# Nanobody designs against an XRE family transcriptional regulator

The target was an XRE family transcriptional regulator from Burkholderiales.

Target sequence: MREKRRATTLTRARAFGQRASDVRVDWFRLLDQLKDEGYSLYDVSFFTEIPKSTLIGYKNGSQPPYHQGLCLVQFWAEATGNGIADVPTVNQFSFMA

Starting nanobody, numbered sequentially rather than by an antibody scheme: QVQLVESGGGLVQAGGSLRLSCAASGYTSSILINGWFRQAPGKEREGVAAMFNSSGRLLYADSVKGRFTISRDKGKNTVYLQMDSLKPEDTATYYCAAIIRGSSGRAHWHWGQGTQVTVSS

The two are predicted to dock like this:
Amino acid sequence: MREKRRATTLTRARAFGQRASDVRVDWFRLLDQLKDEGYSLYDVSFFTEIPKSTLIGYKNGSQPPYHQGLCLVQFWAEATGNGIADVPTVNQFSFMA
Amino acid sequence: QVQLVESGGGLVQAGGSLRLSCAASGYTSSILINGWFRQAPGKEREGVAAMFNSSGRLLYADSVKGRFTISRDKGKNTVYLQMDSLKPEDTATYYCAAIIRGSSGRAHWHWGQGTQVTVSS
């Protein structure tokens, strides 16, 4: 199967990999879980006060600054009923698949 | 069986006021977030106001700050949107929304049917 930058776990993991940590939040999956629960990016933008264009960047591999990242995780936890410890993460084993 | 029922919409002249109500029922645990959204024909749905019930934090769209107020009657599980100084651009279908913790501990998004607000010039 051909891997495309936007569609592949490897490309997104390269964006996180510049930080050299396997405990990084998986922002694509976090936002995708919110979408699955019925929250559009417009809804997420409203609740978090993060511009929609910025949220699109996070889906595509941009790293949020700490305070926006915290806001997204807190909203995600509240909006889905999950604990913060259940936040999706990227680990180095995802690159070996 | 969670139900959200909006009321209080109608036709009003520019500069006038309306008070929307949202009654919530059929839940067994806490409402985590109450919200009001609106959608005009041909436009995307936009958030208007929200209340984060654990922190008490209130949130408003810039276009309504100073004119709209979200509030709650704790004893009746009713949320209000007081809309003052209404403008024709406030014309939309208004929806109440709530994030409600179910008996399983998971939270779910719930929507009302909507109520029409029309502001004439």
């Amino acid at each position: 199967m051909r891997e495309k930058r936007r569609a592949t776990t490897l490309t997104r993991a390269r964006a996180f990999g510049q930080r050299a940590s396997d405990v990084r939040v998986d922002w694509f999956r976090l936002l995708d879980q919110l979408k699955d629960e019925g929250y559009s990016l417009y809804d997420v933008s409203f609740f978090t006060e993060i511009p929609k264009s910025t949220l699109i960047g996070y889906k595509n591999g941009s790293q949020p600054p700490y305070h926006q990242g915290l806001c997204l995780v807190q909203f995600w936890a509240e909006a889905t009923g999950n604990g913060i410890a259940d936040v999706p993460t990227v680990n180095q084993f995802s690159f070996m698949a | 069986q969670v139900q959200l029922v909006e009321s209080g919409g109608g036709l009003v002249q520019a500069g006038g006021s309306l008070r929307l109500s949202c009654a919530a029922s059929g839940y067994t645990s806490s409402i985590l977030i109450n919200g009001w959204f609106r959608q005009a024909p041909g436009k995307e749905r936009e958030g208007v106001a929200a209340m984060f019930n654990s922190s008490g934090r209130l949130l408003y769209a810039d276009s309504v700050k100073g004119r709209f107020t979200i509030s709650r009657d704790k004893g009746k599980n009713t949320v209000y949107l007081q809309m003052d100084s209404l403008k024709p651009e406030d014309t939309a279908t208004y929806y109440c929304a709530a994030i409600i913790r179910g008996s399983s501990g998971r939270a779910h998004w719930h929507w009302g049917q909507g109520t029409q607000v029309t502001v004439s010039s």

Every structure and outcome here reflects how a prediction model saw the interface, and none was measured in a laboratory.

## CDR1 and CDR2 around the target's Phe46 and Phe47

The first design combined I33A in CDR1 with L59F in CDR2, and predicted binding was weaker than for the starting nanobody. The binder's Ile33 had rested against the target's Phe47, Phe75 and Glu78, whereas the short alanine made no steady contact. At binder position 59, leucine had reached the target's Phe46, Phe47 and Glu49, and phenylalanine kept only the two rings. The hydrogen bond from the binder's Ser54 to Glu78 also disappeared. Lost hydrophobic packing was a plausible cost, but this design could not separate the two mutations.

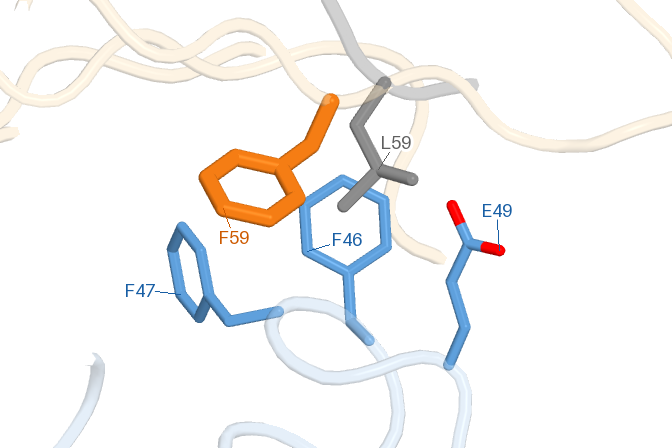
L59F beside the target's Phe46, Phe47 and Glu49, with the old side chain in gray, the new one in orange and target residues in blue. These views use one predicted model apiece and draw its polar contacts as dashes; only those that persist from model to model count as bonds in the text.

Pairing I33Y with R106N in CDR3 made the nanobody far less likely to bind, by the model. No reliable pose emerged, so there were no new contacts to examine. Tyrosine may have been too large for the space Ile33 occupied beside the target's Phe47 and Phe75, and neutral asparagine could not reproduce Arg106's salt bridge to the target's Glu37. Either could have been responsible.

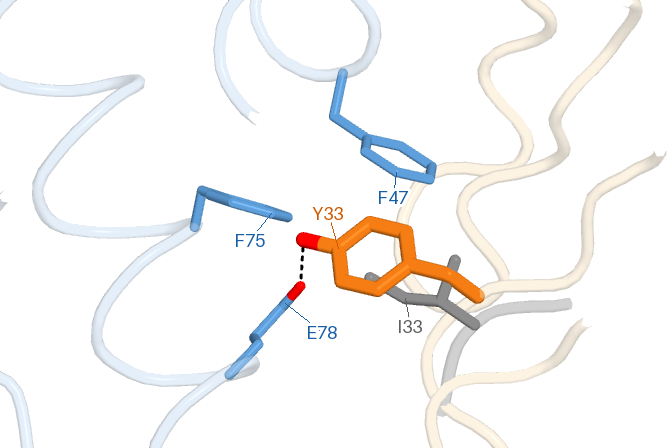
I33Y with the target's Phe47, Phe75 and Glu78.

L59F alone was predicted to bind worse than the starting nanobody, which remained the incumbent. Where leucine had packed against the target's Phe46, Phe47 and Glu49, phenylalanine only grazed them. The binder's Ser54 again lost its hydrogen bond to Glu78, and new contacts from the binder's Arg57 to the target's Gln74 and from its Trp109 to the target's Asp43 did not compensate. An aromatic patch does not always favor an aromatic partner, and the rigid ring probably fitted this one less well than leucine.

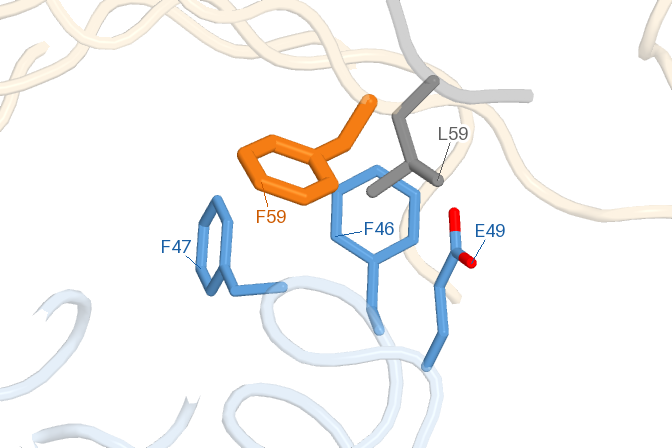
L59F as a single mutation, with the target's Phe46, Phe47 and Glu49.

## CDR2 and CDR3 at the acidic edges

With S55N in CDR2, predicted affinity rose, and this design became the incumbent. Neither serine nor asparagine made a steady contact with the target. Elsewhere, the binder's framework Arg45 gained a hydrogen bond to the backbone of the target's Gly38, while the binder's Ile33 lost contact with Phe47. An effect on loop shape was possible, but the contacts did not clearly explain the gain.

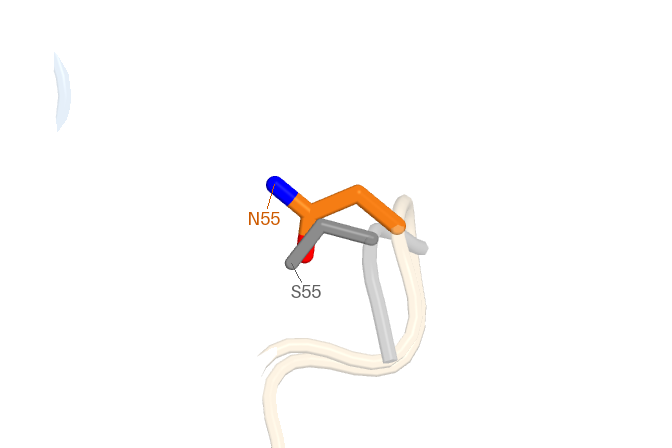
S55N, with no target residue near enough to be drawn.

Adding S54R in CDR2 and W109I in CDR3 was predicted to be advantageous, and both joined S55N in the incumbent. Arg54 replaced serine's hydrogen bond to the target's Glu78 with a salt bridge, a natural match for an acidic side chain. Trp109 had touched the target's Tyr39 and Phe47, while the smaller isoleucine kept only Tyr39.

Other binder residues adjusted too. Ile33 regained the target's Phe47, framework Phe37 reached the target's Asp43, and His108 formed a hydrogen bond to the target's Glu37, although Arg45 lost its bond to the Gly38 backbone. The charge pair, a better seating of CDR3, or both may have helped, since neither mutation was tested alone.

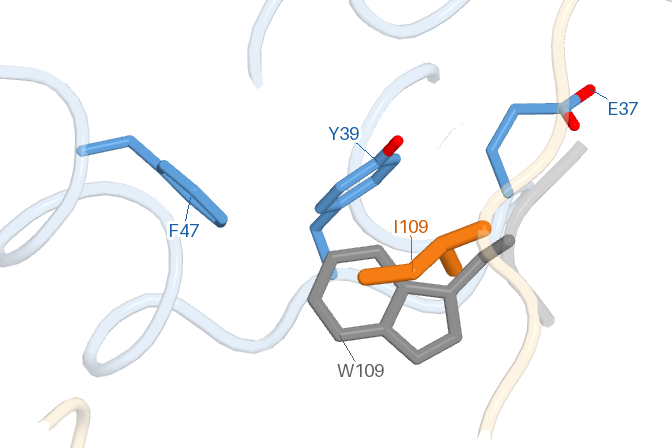
W109I with the target's Glu37, Tyr39 and Phe47.

## CDR1 beside the target's Glu78

Two CDR1 mutations, T28I and L32Q, together left predicted binding far weaker than the incumbent's. Thr28 had made no steady target contact, while Leu32 had lain against the target's Glu78. The model could not place the mutant with confidence, so its structure gave no clue to which mutation mattered.

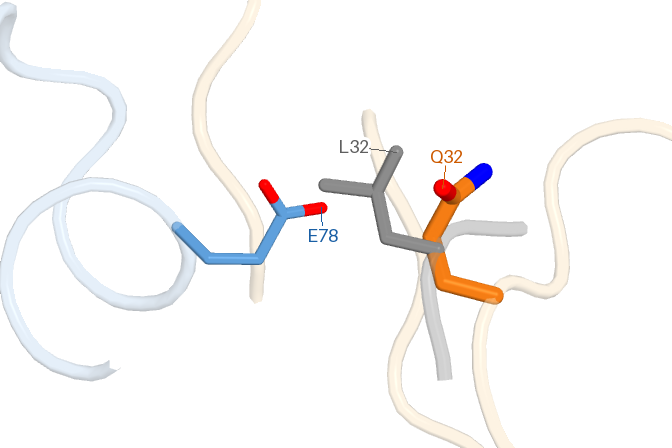
L32Q, from the design that also carried T28I, with the target's Glu78.

On its own, L32Q was predicted to be severely damaging. Glutamine lost leucine's contact with the target's Glu78, and the only gain was between the binder's Ile99 and the target's Phe47. Glutamine can in principle donate a hydrogen bond to glutamate, but no steady one appeared. Position 32 more likely served as a nonpolar surface against the carbon portion of the Glu78 side chain.

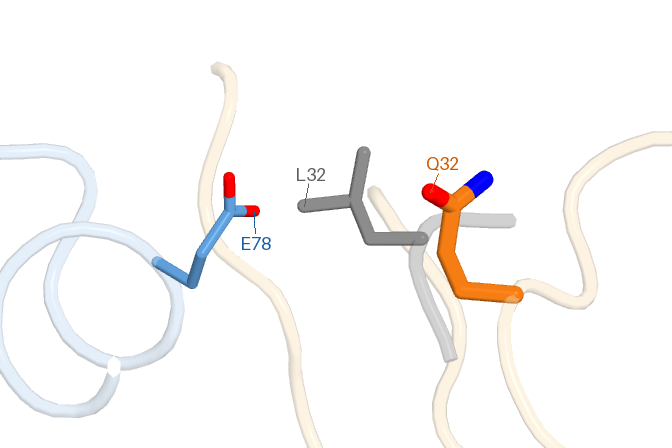
L32Q as a single mutation beside the target's Glu78.

## CDR3 beside the target's Glu37 and Tyr39

The design carrying H108Y and I109V was far less likely to bind, by the model. In the incumbent, His108 had hydrogen-bonded to the target's Glu37 and Ile109 had packed against its Tyr39, but the mutant had no dependable pose. The bulkier tyrosine may have disrupted the first contact, or the shorter valine may have loosened the second.

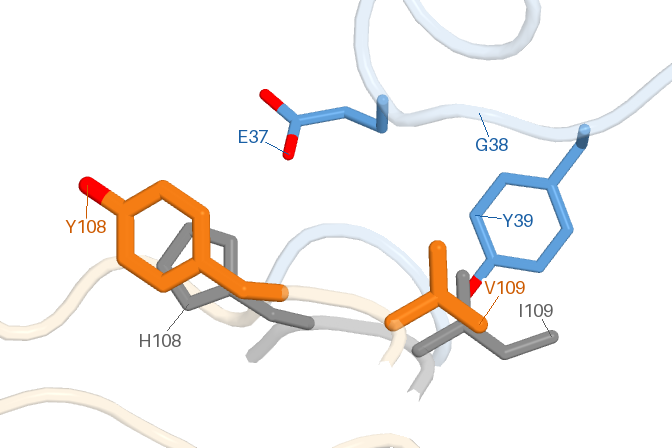
H108Y and I109V with the target's Glu37, Gly38 and Tyr39.

## CDR2 on the aromatic patch

L59I together with S104G in CDR3 left predicted affinity about level with the incumbent's. Isoleucine met the same target residues as leucine, namely Phe46, Phe47 and Glu49, and binder position 104 had no steady contact before or after. The binder's Leu32 and Ile33 both lost their packing against Glu78 without an evident net cost. Neither mutation was carried forward.

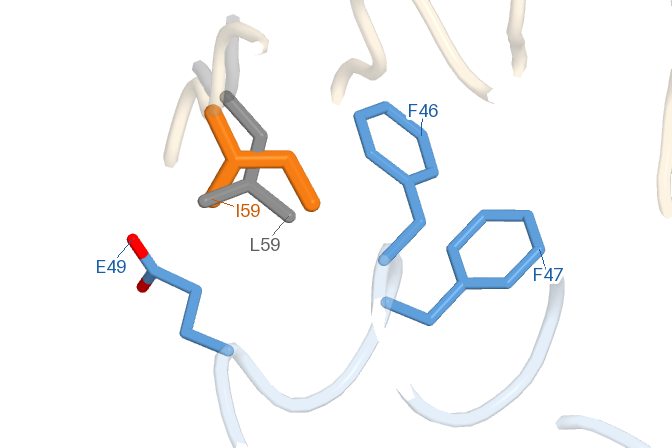
L59I, from the design that also carried S104G, with the target's Phe46, Phe47 and Glu49.

L59I by itself was predicted to be tolerated, with no clear gain, so the incumbent kept leucine. The contacts with the target's Phe46, Phe47 and Glu49 persisted, and no others changed. Set beside L59F, this suggested that the site accepted an aliphatic side chain of leucine's size with either branching pattern more readily than a larger ring.

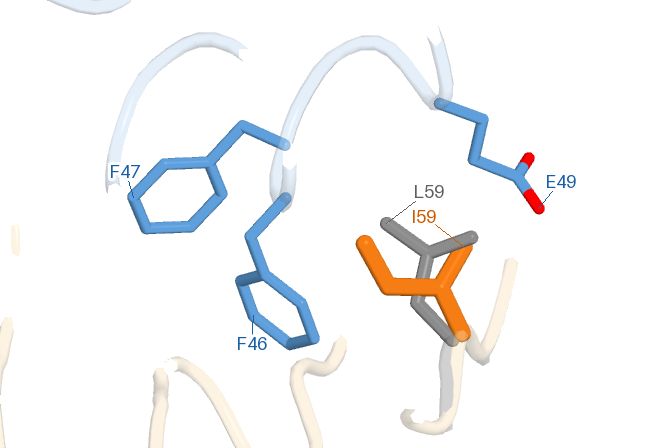
L59I as a single mutation, with the target's Phe46, Phe47 and Glu49.

## Loop positions around the rim

I31F in CDR1 was predicted to bind about as well as the incumbent and was not retained. Neither side chain engaged the target steadily, so the extra bulk presumably lay where it did not disturb the interface.

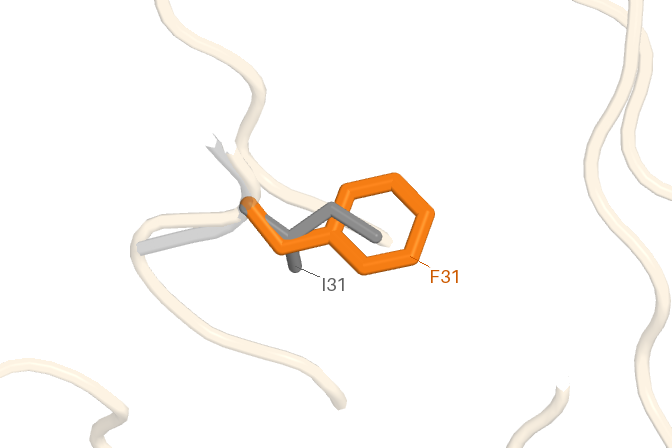
I31F, with no target residue close enough to be shown.

With G105H in CDR3, predicted affinity fell sharply. Glycine had only brushed the target's Gly81, and histidine did the same, so the contacts did not account for the loss. Glycine permits backbone angles and tight turns that other residues adopt poorly, and the loop may have depended on that freedom.

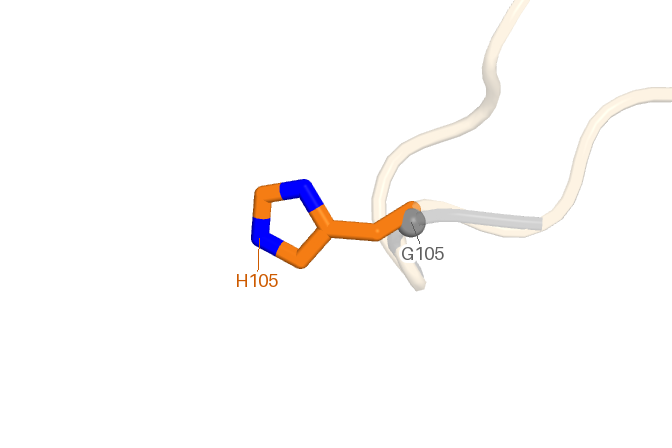
G105H, with no target residue within drawing range.

Combining R54L with H108R left predicted binding essentially unchanged, and the incumbent stood. Leu54 gave up the salt bridge to the target's Glu78 and found no steady partner, while Arg108 turned the hydrogen bond with the target's Glu37 into a salt bridge. The binder's Arg101 took over the pairing with Glu78, against which Leu32 and Ile33 no longer packed. Also in CDR3, Ile99 exchanged the target's Ala79 for Phe47, and Arg106 reached the target's Thr80. Gains and losses may have cancelled, with both target glutamates still paired to arginines.

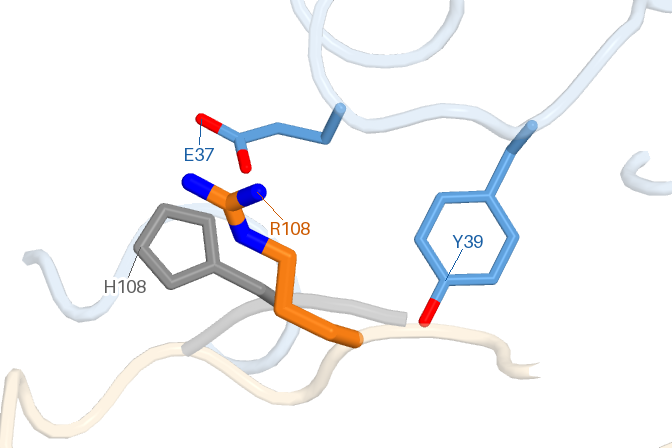
H108R with the target's Glu37 and Tyr39.

T28I alone was predicted to bind far worse than the incumbent. Neither threonine nor isoleucine at this CDR1 position held a steady target contact, which left the result unexplained at the interface. Both residues are beta-branched, but only threonine has a hydroxyl, which might have supported the loop's conformation. Each half of the earlier T28I and L32Q pair had thus been enough for a large predicted loss.

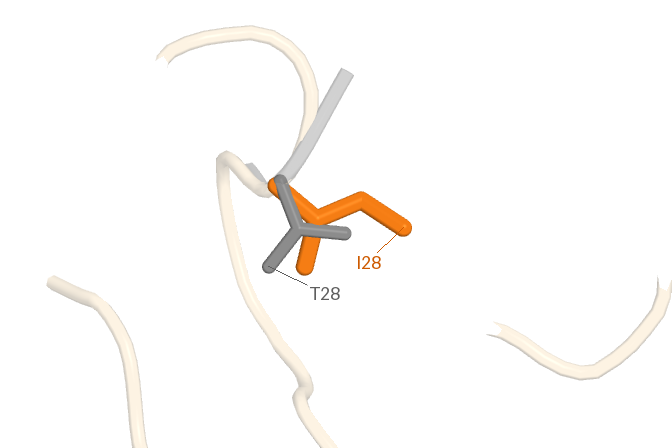
T28I, with no target residue near enough to appear.

## Contacts with the target's Glu49 and Glu78

L59K made predicted binding much weaker. Lysine formed a salt bridge with the target's Glu49 and still lay against Phe46, but it lost leucine's contact with Phe47. The binder's Phe52 picked up Phe47 and its Ile109 reached the target's Gly38, without rescuing the design. Placing a charge beside the aromatic patch probably cost more than the salt bridge returned, particularly as Glu49 already had a partner in the binder's Arg57.

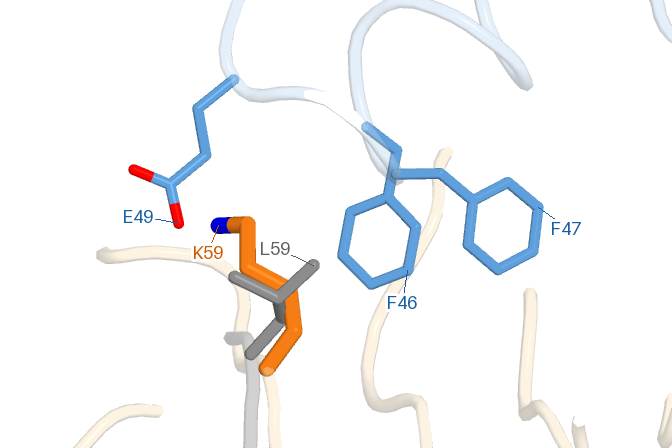
L59K with the target's Phe46, Phe47 and Glu49.

L32V made predicted binding stronger, and the design replaced the incumbent. Valine kept leucine's packing against the target's Glu78, while the neighboring binder residue Ile33 lost its own contact with that glutamate. No added contact explained the improvement. A compact, beta-branched side chain may have seated CDR1 better while keeping the nonpolar character that glutamine lacked.

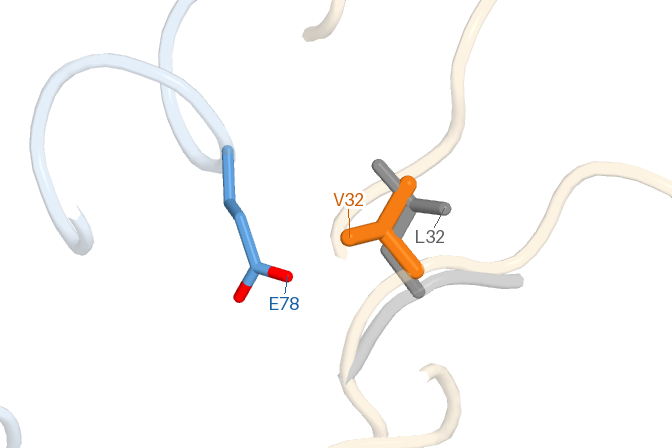
L32V beside the target's Glu78.

## The whole interface

The best design carried L32V, S54R, S55N and W109I. It was predicted to bind far better than the starting nanobody, and its interface was modelled with confidence.

Final sequence: QVQLVESGGGLVQAGGSLRLSCAASGYTSSIVINGWFRQAPGKEREGVAAMFNRNGRLLYADSVKGRFTISRDKGKNTVYLQMDSLKPEDTATYYCAAIIRGSSGRAHIHWGQGTQVTVSS

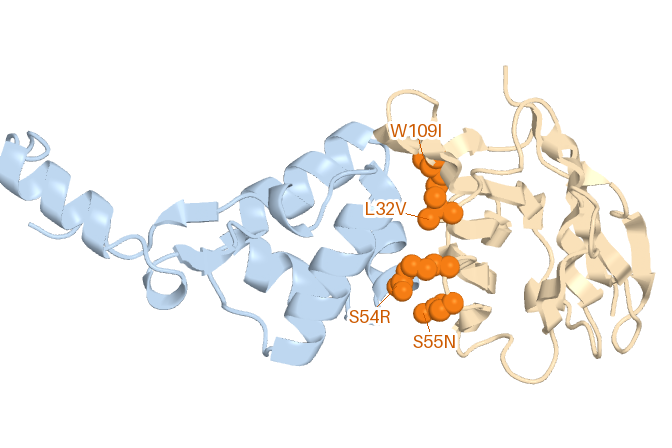
The final complex, with the target in pale blue, the binder in pale orange and the side chains that differ from the start as orange spheres.

The predictions favored a hydrophobic center over the target's Phe46 and Phe47, covered by the binder's framework Phe37, Ala50 and Leu59, with Ile33 spanning the target's Phe47 and Phe75. Beside it, the binder's Ile99 and Ile109 covered the target's Tyr39, and Ala107 met the target's Thr80 through packing and a backbone hydrogen bond. Medium or small aliphatic side chains did best at the packing positions tested singly: leucine or isoleucine at binder position 59, and valine at 32. Isoleucine at 33 was never bettered, though its replacements came only in paired mutations.

Around that center, the favored designs met the target's acidic residues with positive charges or hydrogen-bond donors. The binder's Arg45 paired with Asp43, Arg54 with Glu78, Arg57 with Glu49, and Arg106 and His108 with Glu37.

The predictions disfavored phenylalanine or lysine at binder position 59, even when lysine added a salt bridge, as well as glutamine at 32 and the H108Y and I109V pair. They also favored keeping the binder's Thr28, Asn55 and Gly105, all of which mattered to predicted binding despite making little or no contact with the target.